# A nanobody against a Fic/DOC family protein

The target was a Fic/DOC family protein from Alteromonadales, and the binder was a 117-residue nanobody. All structures and outcomes here were computed, and none was measured experimentally.

Target sequence: MSGIENGSVMFITGLVSGVQSGGFEFTAAAQILKCLTQFEKEYLSKFNGLNSFSRDEVVSYLAESHVEFILIHPFREGNGRLSRLILDVMAVKAGYLPLDYGIWEQNRDFYFKSIQAGLGGDYQHMARLVNDVLSAKNE

Starting nanobody: QVQLVESGGGLVQAGGSLRLSCAASGIIFRRFSMAWYRQDPGKQRALVARILRAGVTLYDDSVKGRFTISRDNAKNTVHLQMNSLKPEDTAVYYCNARLVSLGLDYWGQGTQVTVSS

Predicted starting complex, target first:
């Protein structure tokens, strides 16, 4: 948790800094760092009281953050795996089990359409996908 | 060309209420998370409340149960209903609009809230 809670900028910055390919990628890396810094402030900051959210609020929060992270697309590879790690951490902080992504893998066309809808600000499709994989709340 | 214009601040006695409003222009409003920040003299701005694009609300612990953030995407406005005000709530309040995937971060000019004992 510490790598995501308070050191998340360092962790994310380290992953972005591994990209190379001339001046264009340096410019892209600088823009991505700004986006990831704002992602941390908006979704991973100290207002992260996810354990007090209702299930519906958790579903909406996870759906929105997932779409926004995927749209940043900070790395050449591994964005999907990192995005799911972030979702699992958030689910656990909210009092749920880590997610089981099998349903998403079986419904890749709908998943892709859900990301595209989120580009336009519509997170309802992604929220359905999150709700399908979010467990009952742990006690 | 982006403008965030706050209104609704002023002087109020402790226990009273105020409703802050922020009108946004020059953005596709529904794509932005909206927030209210406060700034005390000599300090950095601090998040008070945020309403995400999907409608989830986040609050600083000191205002939970007293303040309510809401948005109206049809009118391009965000509001902060401030109830049970305390002298400690005295600050300049700023409207913020953020779109994380594009790295955009816009601020209003601020509105003064003063709570007298």
């Amino acid at each position: 948790m510490s790598g995501i809670e308070n050191g998340s900028v360092m962790f994310i910055t380290g992953l972005v800094s591994g990209v190379q390919s001339g001046g264009f990628e340096f410019t892209a890396a600088a823009q991505i760092l700004k986006c990831l810094t704002q992602f941390e402030k908006e979704y991973l900051s100290k207002f992260n009281g996810l354990n007090s959210f209702s299930r519906d609020e958790v579903v909406s929060y996870l759906a929105e953050s997932h779409v926004e992270f995927i749209l940043i697309h900070p790395f050449r590879e591994g964005n999907g795996r990192l995005s799911r790690l972030i979702l699992d951490v958030m689910a656990v902080k909210a009092g749920y089990l880590p997610l089981d992504y099998g349903i998403w893998e079986q419904n890749r066309d709908f998943y892709f359409k859900s990301i595209q809808a989120g580009l336009g600000g519509d997170y309802q499709h992604m929220a359905r996908l999150v709700n399908d994989v979010l467990s009952a709340k742990n006690e | 060309q982006v403008q965030l214009v706050e209104s609704g601040g002023g002087l109020v006695q402790a226990g009273g209420s105020l409703r802050l409003s922020c009108a946004a222009s020059g953005i596709i409003f529904r794509r932005f998370s909206m927030a209210w920040y406060r700034q005390d003299p000599g300090k950095q701005r601090a998040l008070v409340a945020r309403i995400l694009r999907a409608g989830v609300t986040l609050y600083d612990d000191s205002v939970k149960g007293r303040f309510t953030i809401s948005r109206d995407n049809a009118k391009n406005t965000v509001h902060l209903q401030m109830n049970s005000l305390k002298p400690e709530d005295t600050a300049v309040y700023y409207c913020n609009a953020r779109l994380v995937s594009l790295g955009l971060d816009y601020w209003g000019q601020g509105t003064q809230v003063t709570v007298s004992s």

Residues are numbered sequentially along each chain, not by an antibody scheme. The starting design set all three binding loops against a largely helical surface. In CDR1, R30 and R31 hydrogen-bonded to the target backbone at G120 and L119. CDR2 lay across the target's Y43, F53, Y61 and Y123 and the glutamates E42, E64 and E68. CDR3 reached E68 and the target helix bearing Q31, K34 and Q38. Each candidate was made by editing the best design so far and was compared with it.

Candidate 1. S101K replaced a CDR3 serine that hydrogen-bonded to target E68 through both backbone and side chain. Predicted affinity fell sharply, and no reliable pose emerged. Although lysine complements glutamate in charge, it may have been too long for a place where serine bonded at close range.

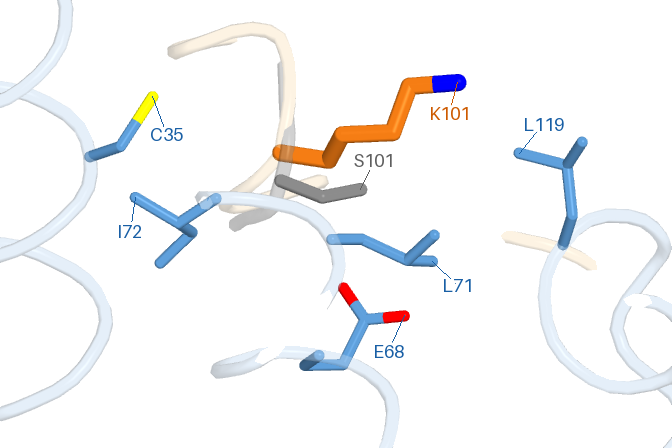
S101K overlaid on the earlier pose near target E68 and L71, with the old side chain gray, the new one orange and target residues blue. Here and below, any dashes link polar atoms that lie close in one sampled model; the text counts only contacts that most of the models share.

Candidate 2. R31F/T57K changed the CDR1 arginine bonded to the backbone of target L119 and a CDR2 threonine that grazed target F53. The pair was predicted to be very harmful, leaving the binder's placement uncertain. Phenylalanine cannot donate arginine's hydrogen bond, but the two edits could not be judged separately.

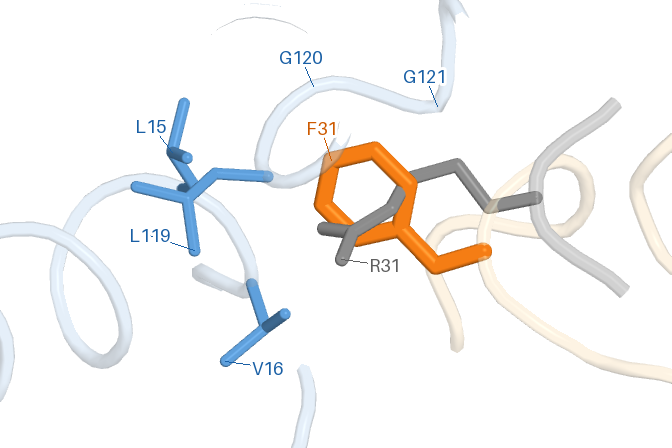
R31F beside target L119, G120 and G121.

Candidate 3. L52H altered a CDR2 leucine nestled among target E42, Y43, Y61 and E64. A large fall in predicted affinity followed, with no dependable model of the complex. A flat, polar imidazole was probably a poor substitute for leucine against the tyrosine rings.

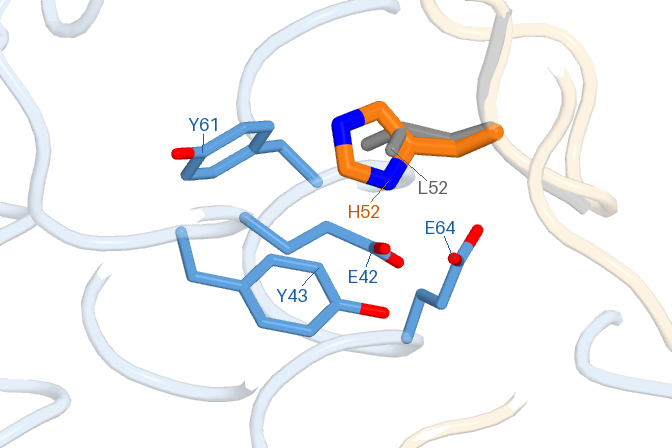
L52H overlaid on the earlier pose among target E42, Y43, Y61 and E64.

Candidate 4. V100E put a carboxylate in place of a CDR3 valine resting on target Q38, F39 and E42. This was predicted to be strongly harmful, and the binder found no convincing position. The likely costs were burying a charge against F39 and repelling E42.

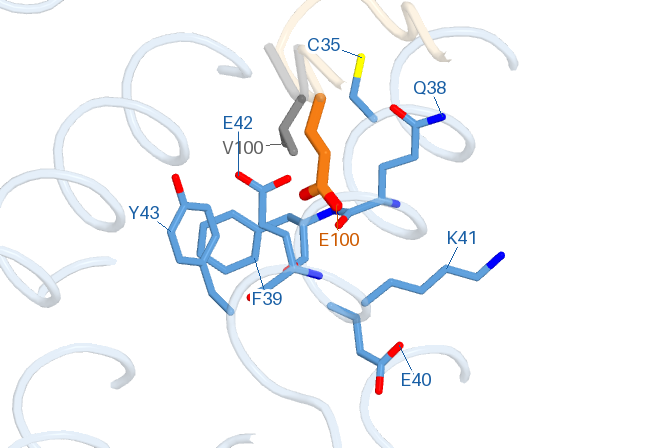
V100E overlaid on the earlier pose near target Q38, F39 and E42.

Candidate 5. L58M exchanged a CDR2 leucine that lay against target F53 and Y61. The edit was predicted to be harmless but no improvement, and it was not kept. Methionine retained Y61 and traded F53 for K46, while binder V56 lost touch with Y61. One nonpolar contact seems simply to have replaced another.

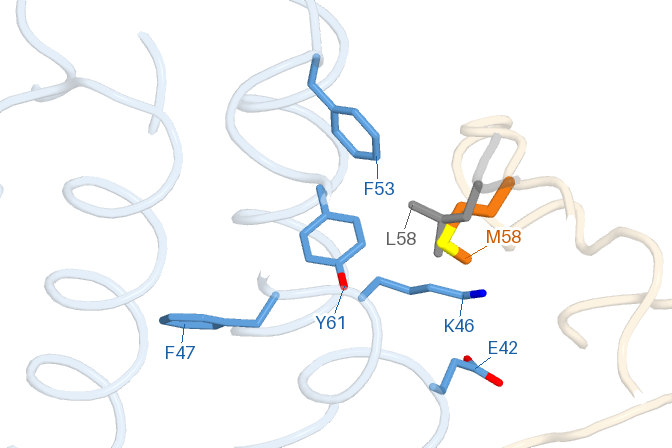
L58M with target K46, F53 and Y61.

Candidate 6. L52R placed arginine where leucine packed against target E42, Y43, Y61 and E64. Predicted affinity dropped steeply, and the pose could not be trusted. The nearby glutamates apparently could not compensate for replacing a compact hydrophobic group with a long, charged one.

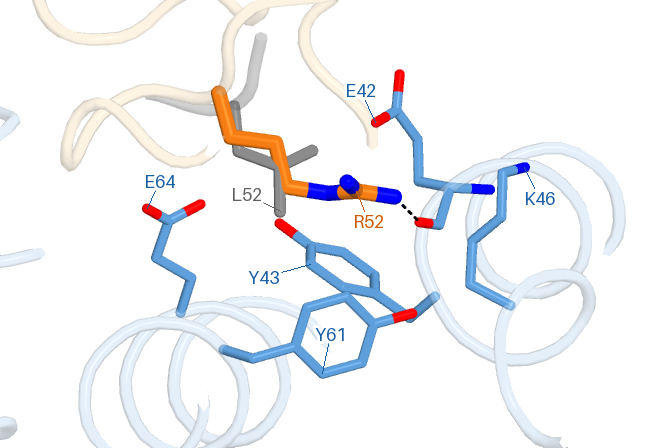
L52R among target E42, Y43, Y61 and E64.

Candidate 7. R31S shortened the arginine that reached the backbone of target L119. It was predicted to do great harm and yielded no credible complex. Serine can donate a hydrogen bond but probably could not span the distance. Losing R31 could therefore have been enough to explain candidate 2.

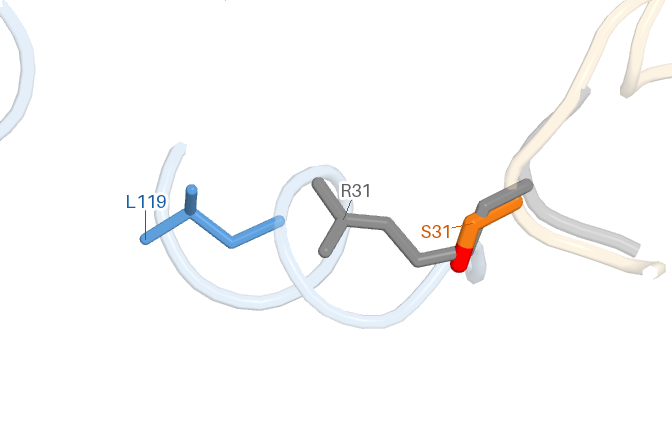
R31S beside target L119.

Candidate 8. R98N changed a CDR3 arginine that leaned on target Q38. Predicted affinity rose, and this became the best design so far. Asparagine kept the packing and added a hydrogen bond to Q38. Binder D105 gained a salt bridge with target K41 and binder V100 reached I72, although CDR2 gave up some contact with S60, E64 and Y123. Removing a positive charge near K41 may have let CDR3 settle closer.

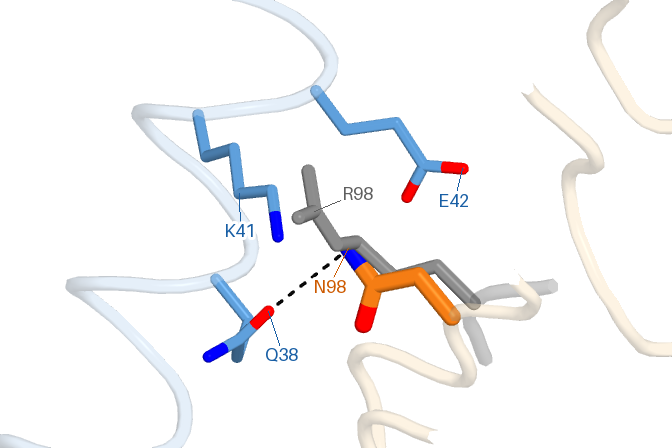
R98N with target Q38, K41 and E42.

Candidate 9. N98D/L102R edited the asparagine bonded to target Q38 and a CDR3 leucine that only brushed target Q31 and C35. Together they were predicted to be helpful, and both were carried forward. D98 took over the K41 salt bridge from binder D105, despite lying near the like-charged target E42. R102 paired with target E25, and the backbone of binder L104 bonded to Q38. Better charge matching is a plausible cause, but neither edit could be credited alone.

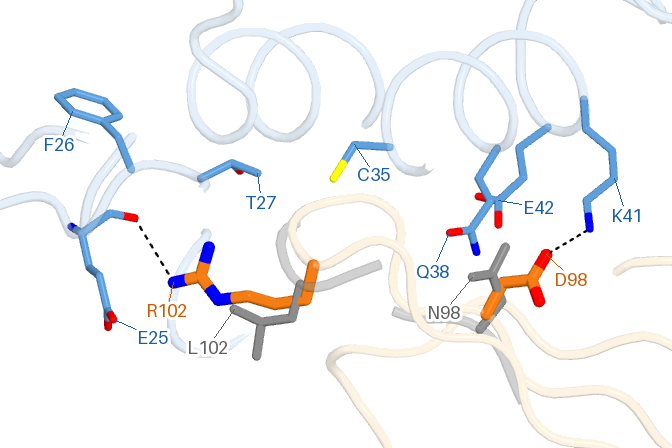
N98D and L102R with target E25, Q38, K41 and E42.

Candidate 10. R53M removed a CDR2 arginine that by then formed salt bridges with target E42, E64 and E68, hydrogen-bonded to Y43 and packed against Y123. Predicted affinity fell. Methionine preserved the packing and a backbone hydrogen bond to E64 but none of the side chain's polar links, and the bridge from binder D98 to K41 also disappeared. The acidic cluster appeared to need a positive charge as well as a long side chain.

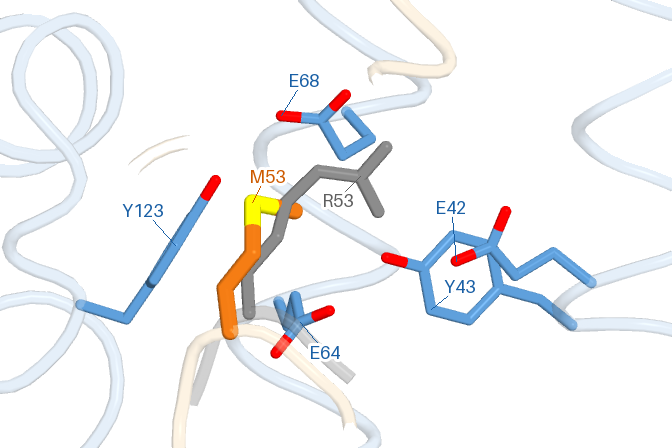
R53M among target E42, Y43, E64, E68 and Y123.

Candidate 11. R53Y put an aromatic ring in place of the same arginine, amid the target's glutamates. The edit was predicted to be very harmful. Tyrosine packed on E64, G121 and Y123 and bonded to the G121 backbone, but the salt bridges were gone and binder V100 left I72. Beyond lacking charge, the rigid ring may have fitted less well than flexible methionine.

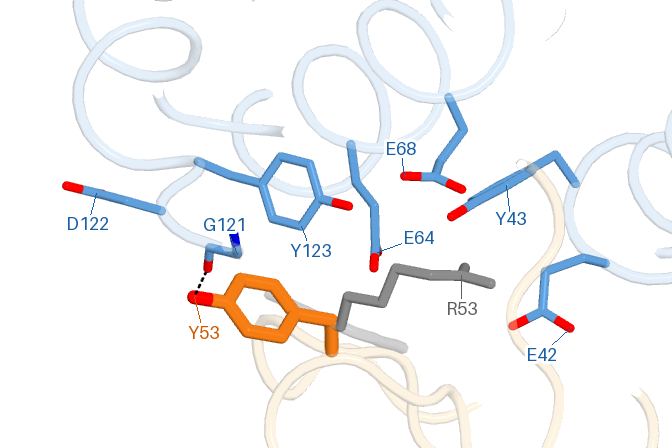
R53Y with target E64, E68, G121 and Y123.

Candidate 12. R30I/A54R changed a CDR1 arginine lying on target G120 and G121 and a CDR2 alanine that touched target Y123 and bonded through its backbone to E64. Predicted affinity fell a long way, with no well-defined pose. Lost reach at position 30 or crowding at position 54 could each have been responsible.

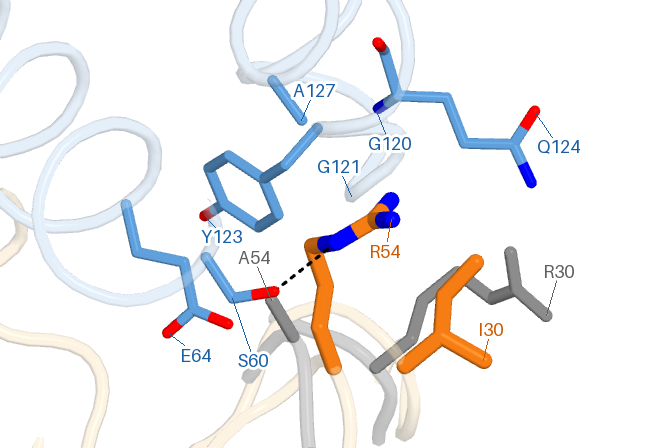
R30I and A54R near target E64, G120, G121 and Y123.

Candidate 13. L58Y enlarged the leucine that now packed on target K46 and F53. It was predicted to be helpful, and the candidate became the best design so far. Tyrosine stayed against K46 and hydrogen-bonded to the backbone of target E42, while binder R50 lost its salt bridge with that glutamate. The gain probably came from adding a polar anchor while retaining some packing.

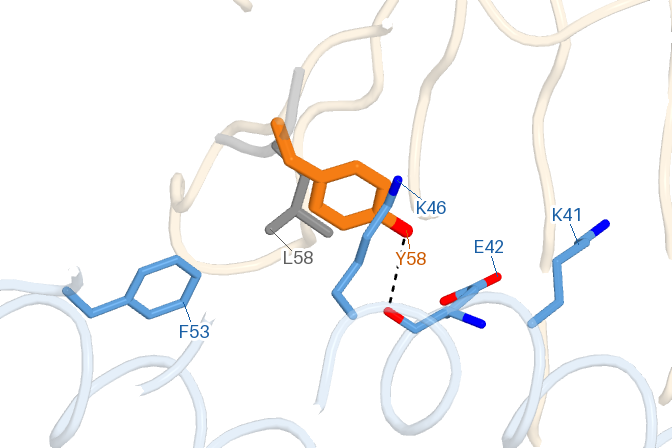
L58Y with target E42, K46 and F53.

Candidate 14. G103L added a side chain to a CDR3 glycine whose backbone bonded to target K34. Predicted affinity plunged, and no reliable arrangement was found. There may have been no room beside the helix, or the loop may have needed a turn that only glycine adopts easily.

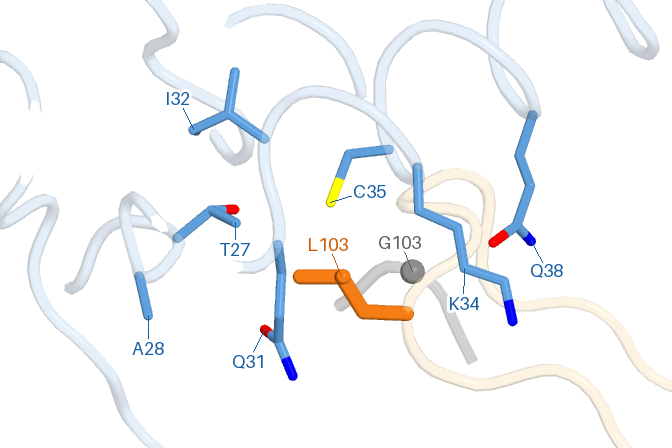
G103L overlaid on the earlier pose near target Q31, K34, C35 and Q38.

Candidate 15. L52V/R53Y altered both the leucine on target Y43 and Y61 and the arginine bridging the target's glutamates. The combination was predicted to be severely harmful, and the pose was unresolved. R53Y had already been costly alone, so little could be learned about valine at position 52.

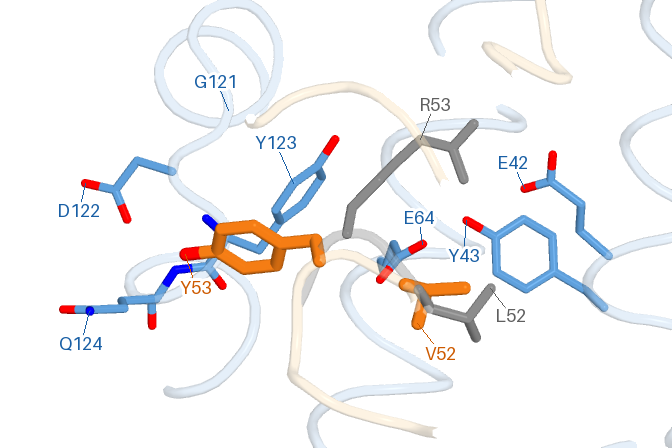
L52V and R53Y overlaid on the earlier pose near target E42, Y43, E64 and Y123.

Candidate 16. L52R was tried again, now in the design carrying Y58, where the leucine contacted target Y43 and Y61. Predicted affinity again fell sharply. This time a pose formed, with arginine touching Y61 and bonding to the E42 backbone. Binder Y58 lost its own bond to that backbone, and binder R31 lost a salt bridge with target E68. The arginine seems to have displaced a useful interaction while giving up the packing on Y43.

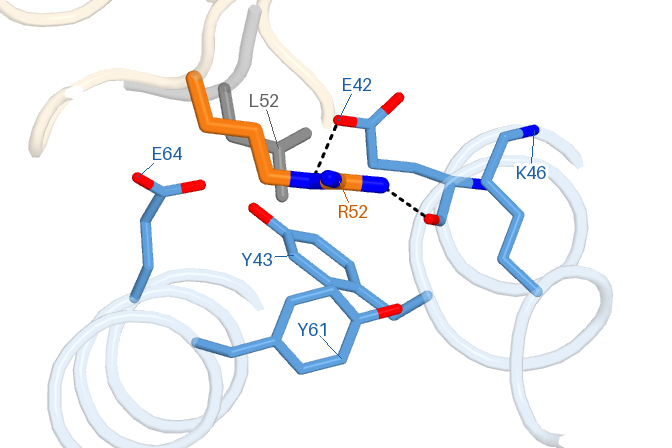
L52R with target E42, Y43, K46 and Y61.

Candidate 17. A54R, on its own, enlarged the alanine that sat against target Y123 with its backbone bonded to E64. It was predicted to be highly harmful and gave no trustworthy pose. So close an approach probably left no space for arginine. This edit could account for candidate 12, leaving the effect of R30I unknown.

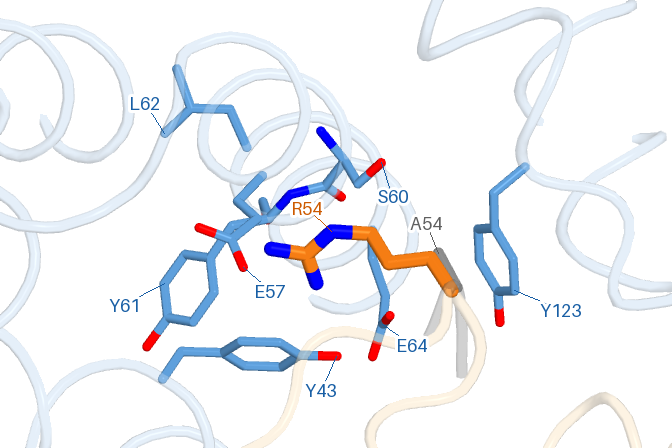
A54R overlaid on the earlier pose near target S60, Y61, E64 and Y123.

Candidate 18. Y58F removed the hydroxyl from the tyrosine that packed on target K46 and bonded to the E42 backbone. Predicted affinity fell. Phenylalanine packed more broadly, on K46, F53 and Y61, but could not make the hydrogen bond, and binder R31 lost its bridge to E68. The comparison suggested that the hydroxyl mattered more than extra nonpolar contact.

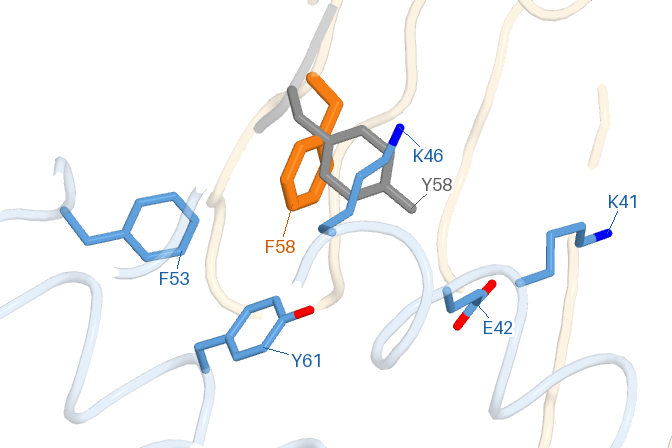
Y58F with target E42, K46, F53 and Y61.

The best design overall was candidate 13, which differed from the start by L58Y/R98D/L102R. Its predicted affinity was far higher than the starting design's, and its interface was modelled with confidence.

Final nanobody: QVQLVESGGGLVQAGGSLRLSCAASGIIFRRFSMAWYRQDPGKQRALVARILRAGVTYYDDSVKGRFTISRDNAKNTVHLQMNSLKPEDTAVYYCNADLVSRGLDYWGQGTQVTVSS

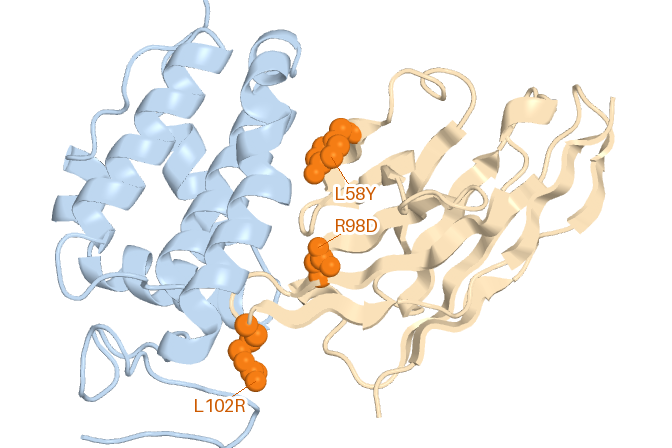
The final complex, with the target pale blue, the binder pale orange and side chains that differ from the start as orange spheres.

The predictions favored a binder whose charges matched each patch of this target. Arginine at position 53 served the acidic cluster of E42, E64 and E68, and arginine at 31 reached both E68 and the L119 backbone. Near target Q38 and K41, position 98 did better with a short polar side chain, first asparagine and then aspartate accompanied by R102. The contribution of R102 remained uncertain, since its salt bridge with E25 was absent from the final model.

Packing was best supplied by binder L52 against target Y43 and Y61, and by binder V100 against F39 and I72. Position 58 favored tyrosine, which could both lie on K46 and hydrogen-bond to the E42 backbone. The small binder residues A54, S101 and G103, whose backbones bonded to the target, were best left small.

The predictions argued against polar or charged replacements at 52 and 100, the loss of arginine at 31 or 53, and added bulk at 54, 101 or 103. An opposite charge nearby on the target was not reason enough to introduce a long, charged side chain.